A binder at this site on an enoyl-CoA hydratase/isomerase family protein faced a mixed surface, where arginines and acidic residues lay beside alanines and phenylalanines. Covering nonpolar groups is generally favourable, but drawing neighbouring charges out of water is costly unless they find partners.

The target sequence was: MTDKLIDSGPVLLDLDADGVARLRLNRPEAANGMNVELLKALHSAIMLVHGESRVRAVVLSGEGRHFCAGGDVRDFASKGEGLPDYLREATSWLQIAVSALVQLRPPVIAAVHGFAAGGGGFGLACAADLVVAAESAKFFSGAVRVGMAPDAGVTVTLARLVGLRKAMEILLTNPTLTAREALDAGLLTKVVPDETVRDEALALARTIVALPPKAIAATKRLLWQGLGSSLDSQLPDEARTVSELSGTADSREGLAAVIVRRSPNFTGE

The starting binder, a 115-residue nanobody, was: QLQLVESGGGLVQAGGSMRLSCAASRNIDFMIMGWHRQAPGKQRELVAKIEFDRTDYADSVKGRFTISRDNTKNTVYLQMNSLKVEDTAVYYCAALDMMLLKSYWGQGTQVTVSS

Here is the predicted structure of the unmutated complex.
């Protein structure tokens, strides 16, 4: 049975019986361009996932032909002299949405088709834990071309994914990357035929659902935290985390299964 | 290196209808497509544009003209209904590449509306 947690508006959310949540951008007529309404709804949807213990993995995608074309330029143009105040609010909603996404206990898989651009599309793809992209997908930062700067964390995440020199090229010169180029640079987990991108992202999510969720959440937390840590400051948290996880039922099941060479059955405890 | 070729223009009586087509030489998914027109002795003016699925029209054509696109055929259309003598102009297809911020123009097709 699939629970529709949010079934209308600019962001949709549902949860299946296996623990896969589908978080979907839903302004397809605008290529899921971000305005304040969408950003508020995105943050609210992510906070619902934070509170939902049944979620074991999240698939983030966009309705329509594109993942997300970045900021809604038509919306921005409508603000006239009020644009700086409007963008101060809009970028603040994007900031907290990205932070909430990175802090989610279940892994986030972005399923990218069509265009992933700007802080919204490109930034969300870089903030996801894993990315499955359609072969025809295109990736583009673009902020500098409109006289602005990158946001959504890309000045940190992109450099860590592709290295500083490549990140400088991407963010300063604004190339349009093909899915193959993005994969080769280290942005993506895999590239699949266009018609299979949703099914492949769901298949990856179900692989994660079969894993022990406390260990998965801890591994994600440590990886993201480690980007801003030194080795010496990180090692005590790793050691404590491993020790605490070893006391779970899932850890005992995992060890027993290895010993007798059978498939483990993880319950989340 | 995008080429745009308009077709479908010609002579039509006032009150009639006509459909213009613009065939693009490559993919137009990430382009803002539009139609402009230039009447004799006047400046070129925007008639309609389409960004993804969102459309905009000049006030003088609202309710009478419809822009659409078929990305599988790399083609943009302008359906013109209830034509007026004032609609007589050369109609140009235009594309703006949203990634390169580069504009492309067709050669134009003549539309003549007789009274």
């Amino acid at each position: 049975m699939t629970d529709k947690l949010i079934d209308s508006g600019p962001v949709l959310l549902d949860l299946d019986a296996d623990g896969v949540a589908r978080l979907r951008l839903n302004r397809p007529e605008a290529a899921n361009g971000m305005n304040v309404e969408l950003l508020k709804a995105l943050h609210s949807a992510i906070m619902l996932v934070h509170g939902e213990s049944r979620v074991r993995a999240v698939v983030l995608s966009g309705e329509g032909r594109h993942f997300c074309a970045g900021g809604d330029v038509r919306d921005f143009a409508s603000k006239g002299e009020g644009l700086p105040d409007y963008l101060r609010e809009a970028t603040s909603w994007l900031q907290i949405a990205v932070s909430a996404l990175v802090q989610l206990r279940p892994p986030v898989i972005a399923a990218v088709h069509g265009f992933a651009a700007g802080g919204g599309g490109f930034g969300l793809a870089c903030a996801a834990d894993l990315v499955v992209a359609a072969e025809s997908a295109k990736f583009f930062s673009g902020a500098v071309r409109v006289g602005m700067a990158p946001d959504a964390g890309v000045t940190v995440t992109l450099a860590r994914l592709v290295g500083l020199r490549k990140a400088m090229e991407i963010l300063l010169t604004n190339p349009t990357l093909t899915a193959r180029e993005a994969l080769d640079a280290g942005l993506l987990t895999k590239v699949v035929p266009d018609e299979t991108v949703r099914d492949e992202a769901l298949a990856l999510a179900r692989t994660i659902v079969a894993l022990p969720p406390k260990a998965i959440a801890a591994t994600k937390r440590l990886l993201w935290q480690g980007l801003g840590s030194s080795l010496d400051s990180q090692l005590p948290d790793e050691a404590r985390t491993v020790s605490e996880l070893s006391g779970t039922a899932d850890s005992r099941e995992g060890l027993a299964a290895v010993i007798v060479r059978r498939s483990p059955n993880f319950t989340g405890e | 290196q995008l080429q745009l070729v308009e077709s479908g223009g010609g002579l039509v009586q006032a009150g009639g209808s006509m459909r213009l087509s613009c065939a693009a030489s490559r993919n137009i998914d990430f382009m803002i497509m539009g139609w402009h027109r230039q009447a004799p002795g006047k400046q070129r003016e925007l008639v309609a544009k389409i960004e993804f699925d969102r459309t905009d029209y000049a006030d003088s054509v609202k309710g009478r003209f419809t822009i659409s696109r078929d990305n599988t055929k790399n083609t943009v259309y302008l359906q013109m209904n209830s034509l007026k003598v004032e609609d007589t102009a050369v109609y140009y297809c235009a594309a703006l590449d949203m990634m390169l911020l580069k504009s492309y123009w067709g050669q134009g097709t003549q539309v003549t509306v007789s009274s």

All structures, and all gains, losses or ties in binding, were computed rather than measured. Each variant was built on and compared with the reference, the best design up to that point. Mutations were always in the binder, numbered sequentially rather than by an antibody scheme.

Judged against the starting reference, p.Met99Tyr conferred diminished predicted binding. In CDR3, Met99 had rested against target Phe115, Phe140 and Thr176, with a backbone hydrogen bond to Arg145. The variant could not be placed reliably, but a rigid phenol may have been too bulky for this patch.

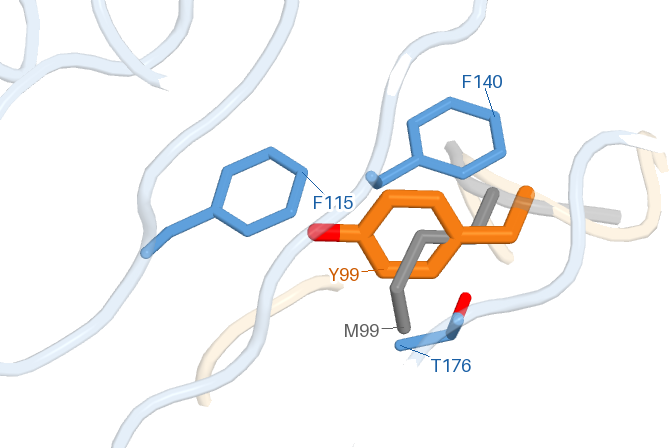
The p.Met99Tyr site with target Phe115, Phe140 and Thr176; close-ups show old side chains in gray, new ones in orange and target residues in blue. Dashes in these pictures mark polar contacts in a single prediction; the discussion ignores those that don't recur across predictions.

The p.Asp56Asn variant was predicted to bind worse. Asp56, in CDR2, had formed a salt bridge with target Arg74. Although the new geometry was uncertain, an amide keeps the size of aspartate without its charge, suggesting that Arg74 needed an acidic partner.

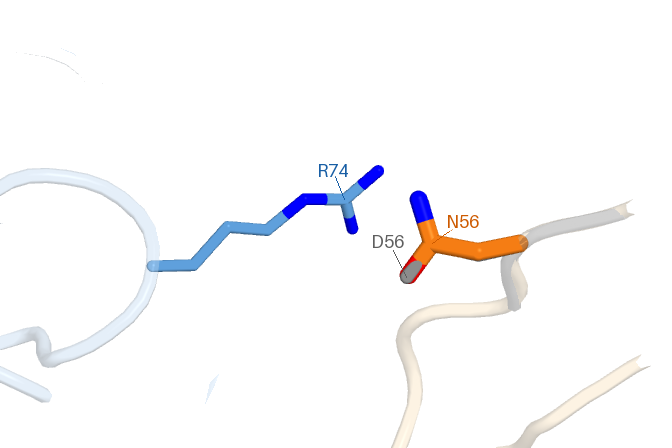
The p.Asp56Asn variant laid onto the reference pose, beside target Arg74.

With p.Glu51Asp/p.Arg54Lys, the modelled hold on the target was looser. Binder Arg54 had paired with target Asp72 and lain against Glu29, Ala30 and Arg74, despite the like charges of Arg27 and Arg74; binder Glu51 had only grazed Glu29 and Arg74. No dependable pose emerged. Both charges were conserved, so reach or shape probably mattered.

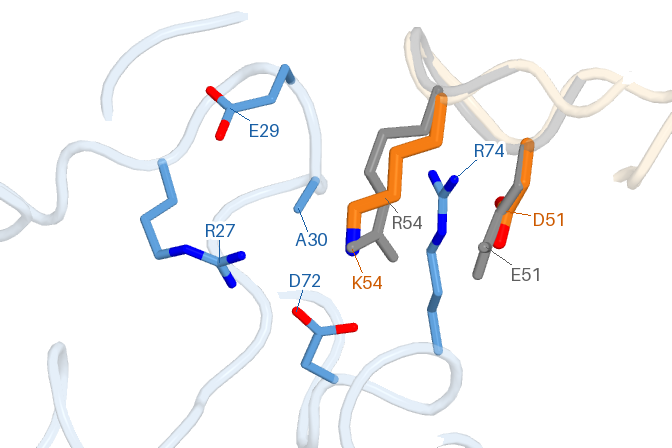
The p.Glu51Asp/p.Arg54Lys variant on the reference pose, with target Arg27, Glu29, Ala30, Asp72 and Arg74.

Compared with the reference, p.Phe52Leu/p.Leu101Tyr was predicted to reduce affinity. Phe52 in CDR2 had covered target Ala31, His66 and Ala69, whereas Leu101 in CDR3 had scarcely reached target Arg145. Loss of the broad ring seemed the likelier cause, though the new contacts were unresolved.

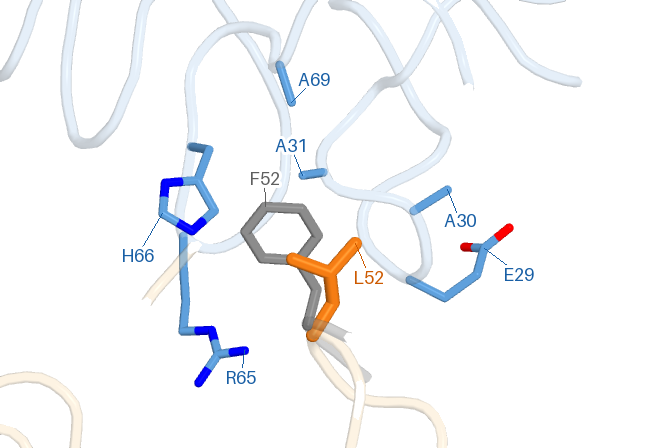
The p.Phe52Leu site among target Ala30, Ala31, His66 and Ala69.

The pair p.Phe52Met/p.Thr55Asp conferred weaker computed binding. Flexible methionine may have replaced the ring poorly, and an acid at position 55, where threonine had brushed target Arg74, evidently did not rescue the pair. Neither new side chain could be located with confidence.

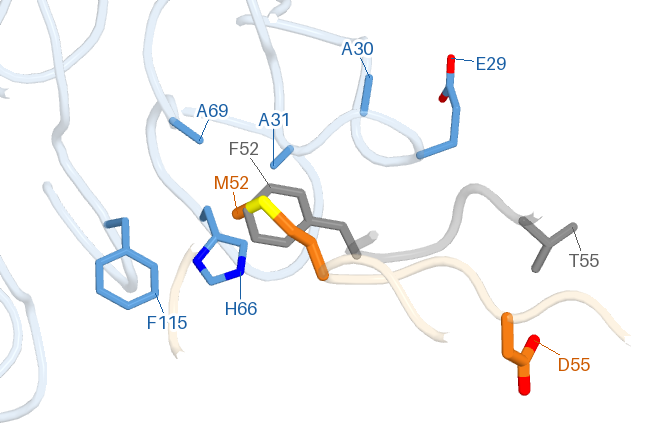
The p.Phe52Met/p.Thr55Asp sites with target Glu29, Ala31, His66 and Ala69.

The p.Phe30Lys/p.Glu51Trp variant was expected to bind less well. In CDR1, Phe30 had leaned on target His66, Phe115 and Lys138. The new arrangement was undetermined, but adding a cation near that lysine and removing an acid near target Arg74 were both plausible penalties.

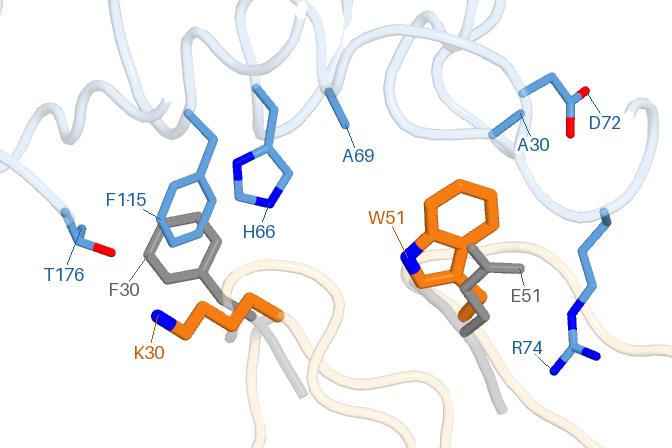
The p.Phe30Lys/p.Glu51Trp sites with target His66, Asp72, Arg74 and Phe115.

The mutation p.Leu100Thr tightened the predicted hold and entered the reference. Leucine and the smaller, more polar threonine both made only marginal contact with target Arg145, so the contacts did not explain the gain.

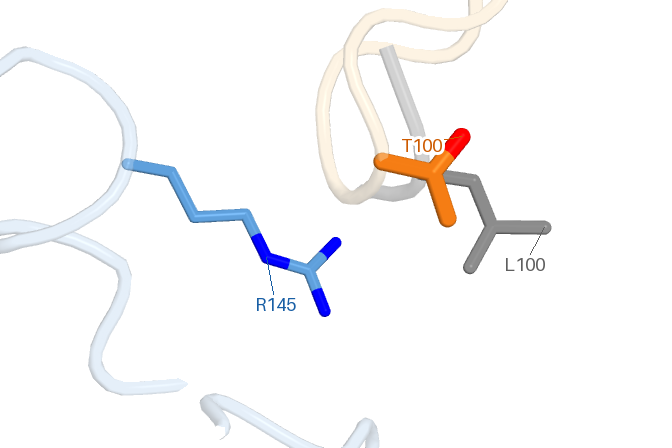
The p.Leu100Thr site beside target Arg145.

Relative to this new reference, p.Phe52Met/p.Asp56Glu was predicted to reduce affinity greatly. Binder Phe52 had covered target Ala30, Ala31, His66 and Ala69, while Asp56 had paired with target Arg74. With no trustworthy pose, lost ring packing could not be distinguished from a misplaced, longer acid.

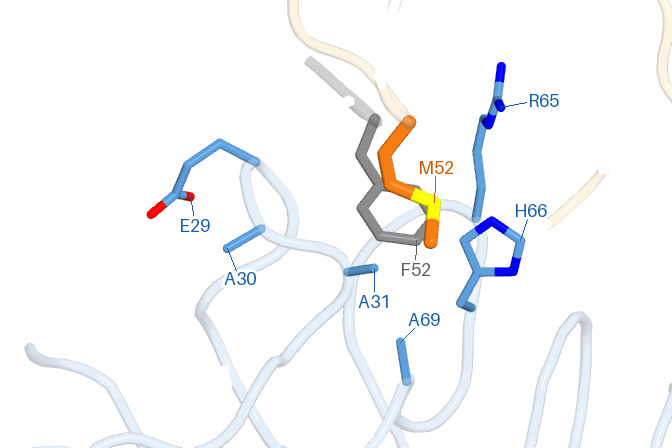
The p.Phe52Met site with target Ala30, Ala31, His66 and Ala69.

Against the same reference, p.Asp53Ser/p.Arg54Leu conferred much poorer predicted binding. Binder Asp53 had lain against target Glu29, their backbones hydrogen-bonded. Serine could in principle keep that bond, but leucine could not reproduce the salt bridge from Arg54 to target Asp72. The modelled complex was too uncertain to confirm this reading.

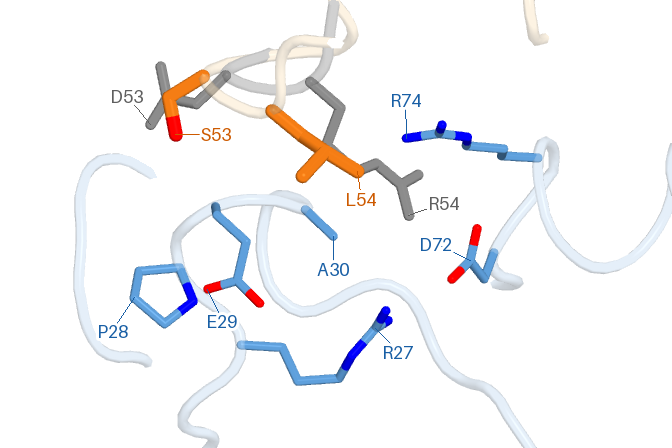
The p.Asp53Ser/p.Arg54Leu sites with target Arg27, Glu29, Asp72 and Arg74.

The p.Phe30Ile/p.Asp53Ser variant was computed to bind far worse. Branched isoleucine may have fitted poorly where the flat ring had met target His66, Phe115 and Lys138. No reliable placement was obtained, however, and the serine could have shared responsibility.

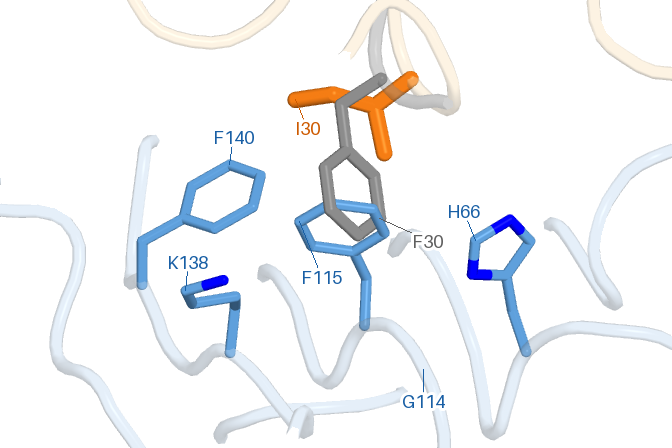
The p.Phe30Ile site with target His66, Phe115 and Lys138.

With p.Ile32Phe/p.Thr55Pro, the modelled hold became tighter, and both mutations were carried forward. Position 32 lacked a stable target contact before and after, and position 55 still only skimmed target Arg74. That arginine, however, switched its salt bridge from binder Asp56 to Glu51 and gained a backbone hydrogen bond with binder Arg54. Proline restricts the backbone and may have reshaped CDR2, although its effect was not isolated.

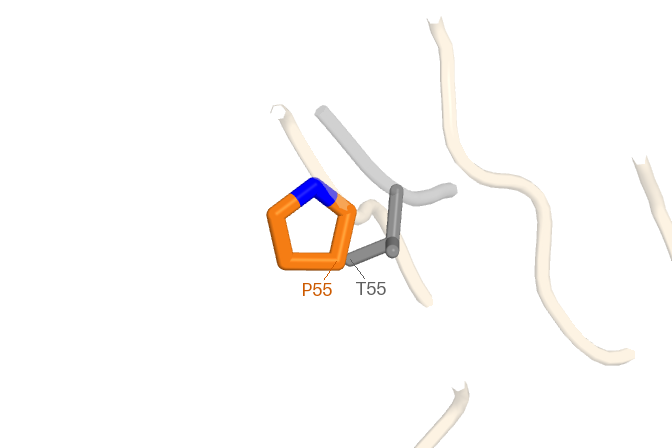
The p.Thr55Pro site, with no target residue near enough to draw.

Compared with the updated reference, p.Asp29Ser/p.Phe30Leu was predicted to lower affinity sharply. Binder position 29 traded a salt bridge with target Arg65 for a glancing contact with His66, and position 30 kept target Phe115 but lost Ala69. A new main-chain hydrogen bond between binder Arg54 and target Glu29 apparently could not offset these losses.

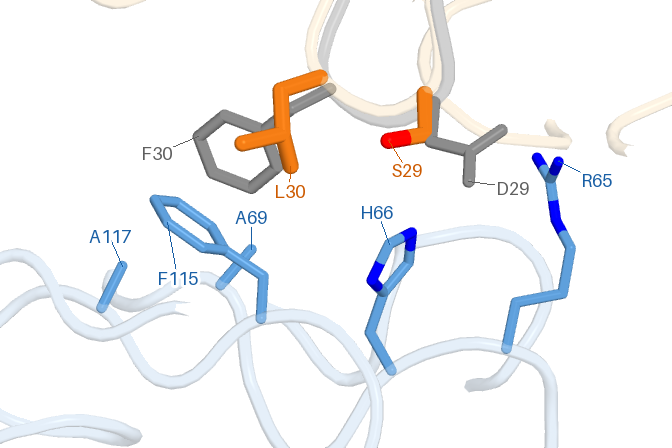
The p.Asp29Ser/p.Phe30Leu sites with target Arg65, His66, Ala69 and Phe115.

The pair p.Phe32Leu/p.Asp56Lys conferred greatly diminished computed binding. Binder Phe32 had lacked a consistent partner, and Asp56 by then only bordered target Arg74. Repulsion between lysine and that arginine was plausible, but the variant had no well-defined pose.

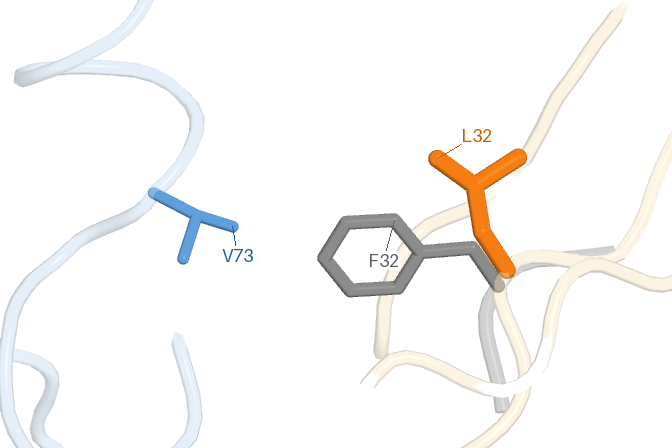
The p.Phe32Leu site, laid onto the reference pose, with target Val73.

The p.Phe52Leu/p.Asp53Ser variant was predicted to bind much worse. In the reference, Phe52 covered target Ala30, Ala31 and Ala69, and Asp53 had acquired a salt bridge with target Arg65. The new contacts were unknown, but losing both ring and charge probably undermined CDR2.

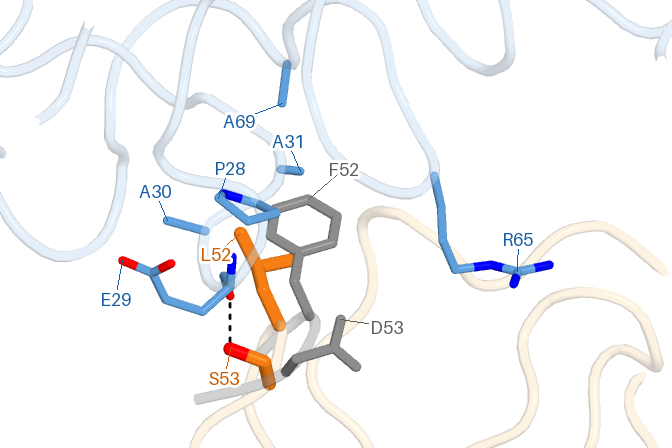
The p.Phe52Leu/p.Asp53Ser sites with target Glu29, Ala30, Ala31, Arg65 and Ala69.

The effect of p.Asp53Glu/p.Met99Thr was a tighter predicted hold, and this variant became the reference. Binder Glu53 kept the packing and backbone bond with target Glu29 but lost the bridge to Arg65. Binder Thr99 retained target Phe115, Phe140 and the backbone bond to Arg145, while losing Thr176. These losses left the improvement unexplained, and neither mutation could be credited alone.

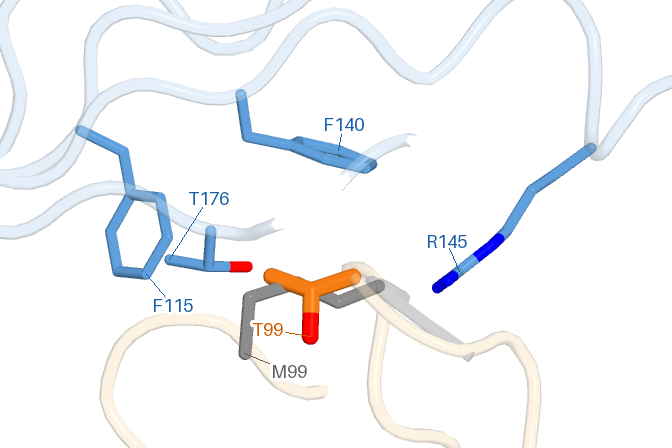
The p.Met99Thr site with target Phe115, Phe140, Arg145 and Thr176.

Against that reference, p.Asp29Tyr/p.Phe32Trp was predicted to reduce affinity. Binder Asp29 had made a salt bridge with target Arg65 and a backbone hydrogen bond to His66; tyrosine instead lay against both and hydrogen-bonded to the Arg65 backbone. Either ring at position 32 met target Val73. Packing also shifted elsewhere: binder Phe30 exchanged target Ala69 for Gly114 and Lys138, binder Phe52 exchanged target Ala30 for His66, and binder Thr99 lost target Phe140. The missing charge or displacement by larger rings may have been responsible.

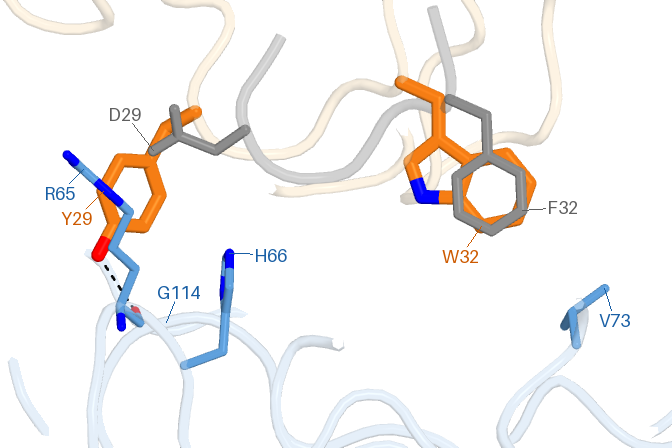
The p.Asp29Tyr/p.Phe32Trp sites with target Arg65, His66, Val73 and Gly114.

The best design overall was p.Ile32Phe/p.Asp53Glu/p.Thr55Pro/p.Met99Thr/p.Leu100Thr. It was predicted to bind far better than the start, through an interface modelled with moderate confidence.

Its sequence was: QLQLVESGGGLVQAGGSMRLSCAASRNIDFMFMGWHRQAPGKQRELVAKIEFERPDYADSVKGRFTISRDNTKNTVYLQMNSLKVEDTAVYYCAALDMTTLKSYWGQGTQVTVSS

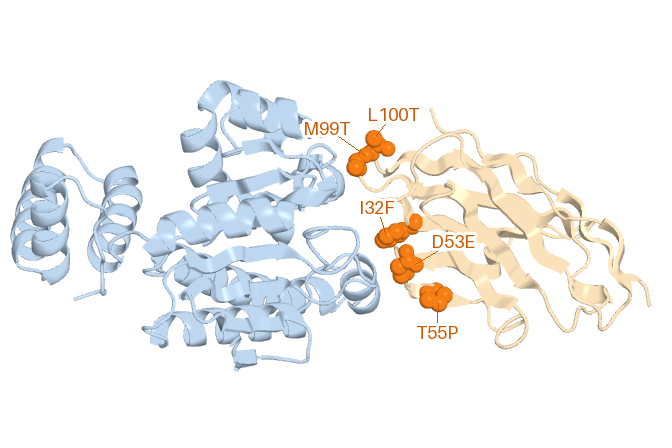
The whole final complex, with the target pale blue, the binder pale orange and side chains differing from the start as orange spheres.

The predictions favoured phenylalanine at binder position 30, against target His66, Ala69, Phe115 and Ala117, and at position 52, over target Ala30, Ala31 and Ala69. Around these rings they favoured complementary charges: binder Asp29 with target Arg65, Arg54 with target Asp72, and an acid for target Arg74, first Asp56 and later Glu51. The preferred design also had Phe32 against target Val73, Glu53 and Pro55 making backbone bonds with target Glu29 and Arg74, respectively, a compact Thr99 against target Phe115 and Phe140, and a peripheral Thr100.

The predictions disfavoured tyrosine at 99 and asparagine at 56. Less directly, because those mutations came in pairs, they argued against nonaromatic replacements for Phe30 or Phe52, serine at 53, lysine at 56, and loss of Asp29 or Arg54.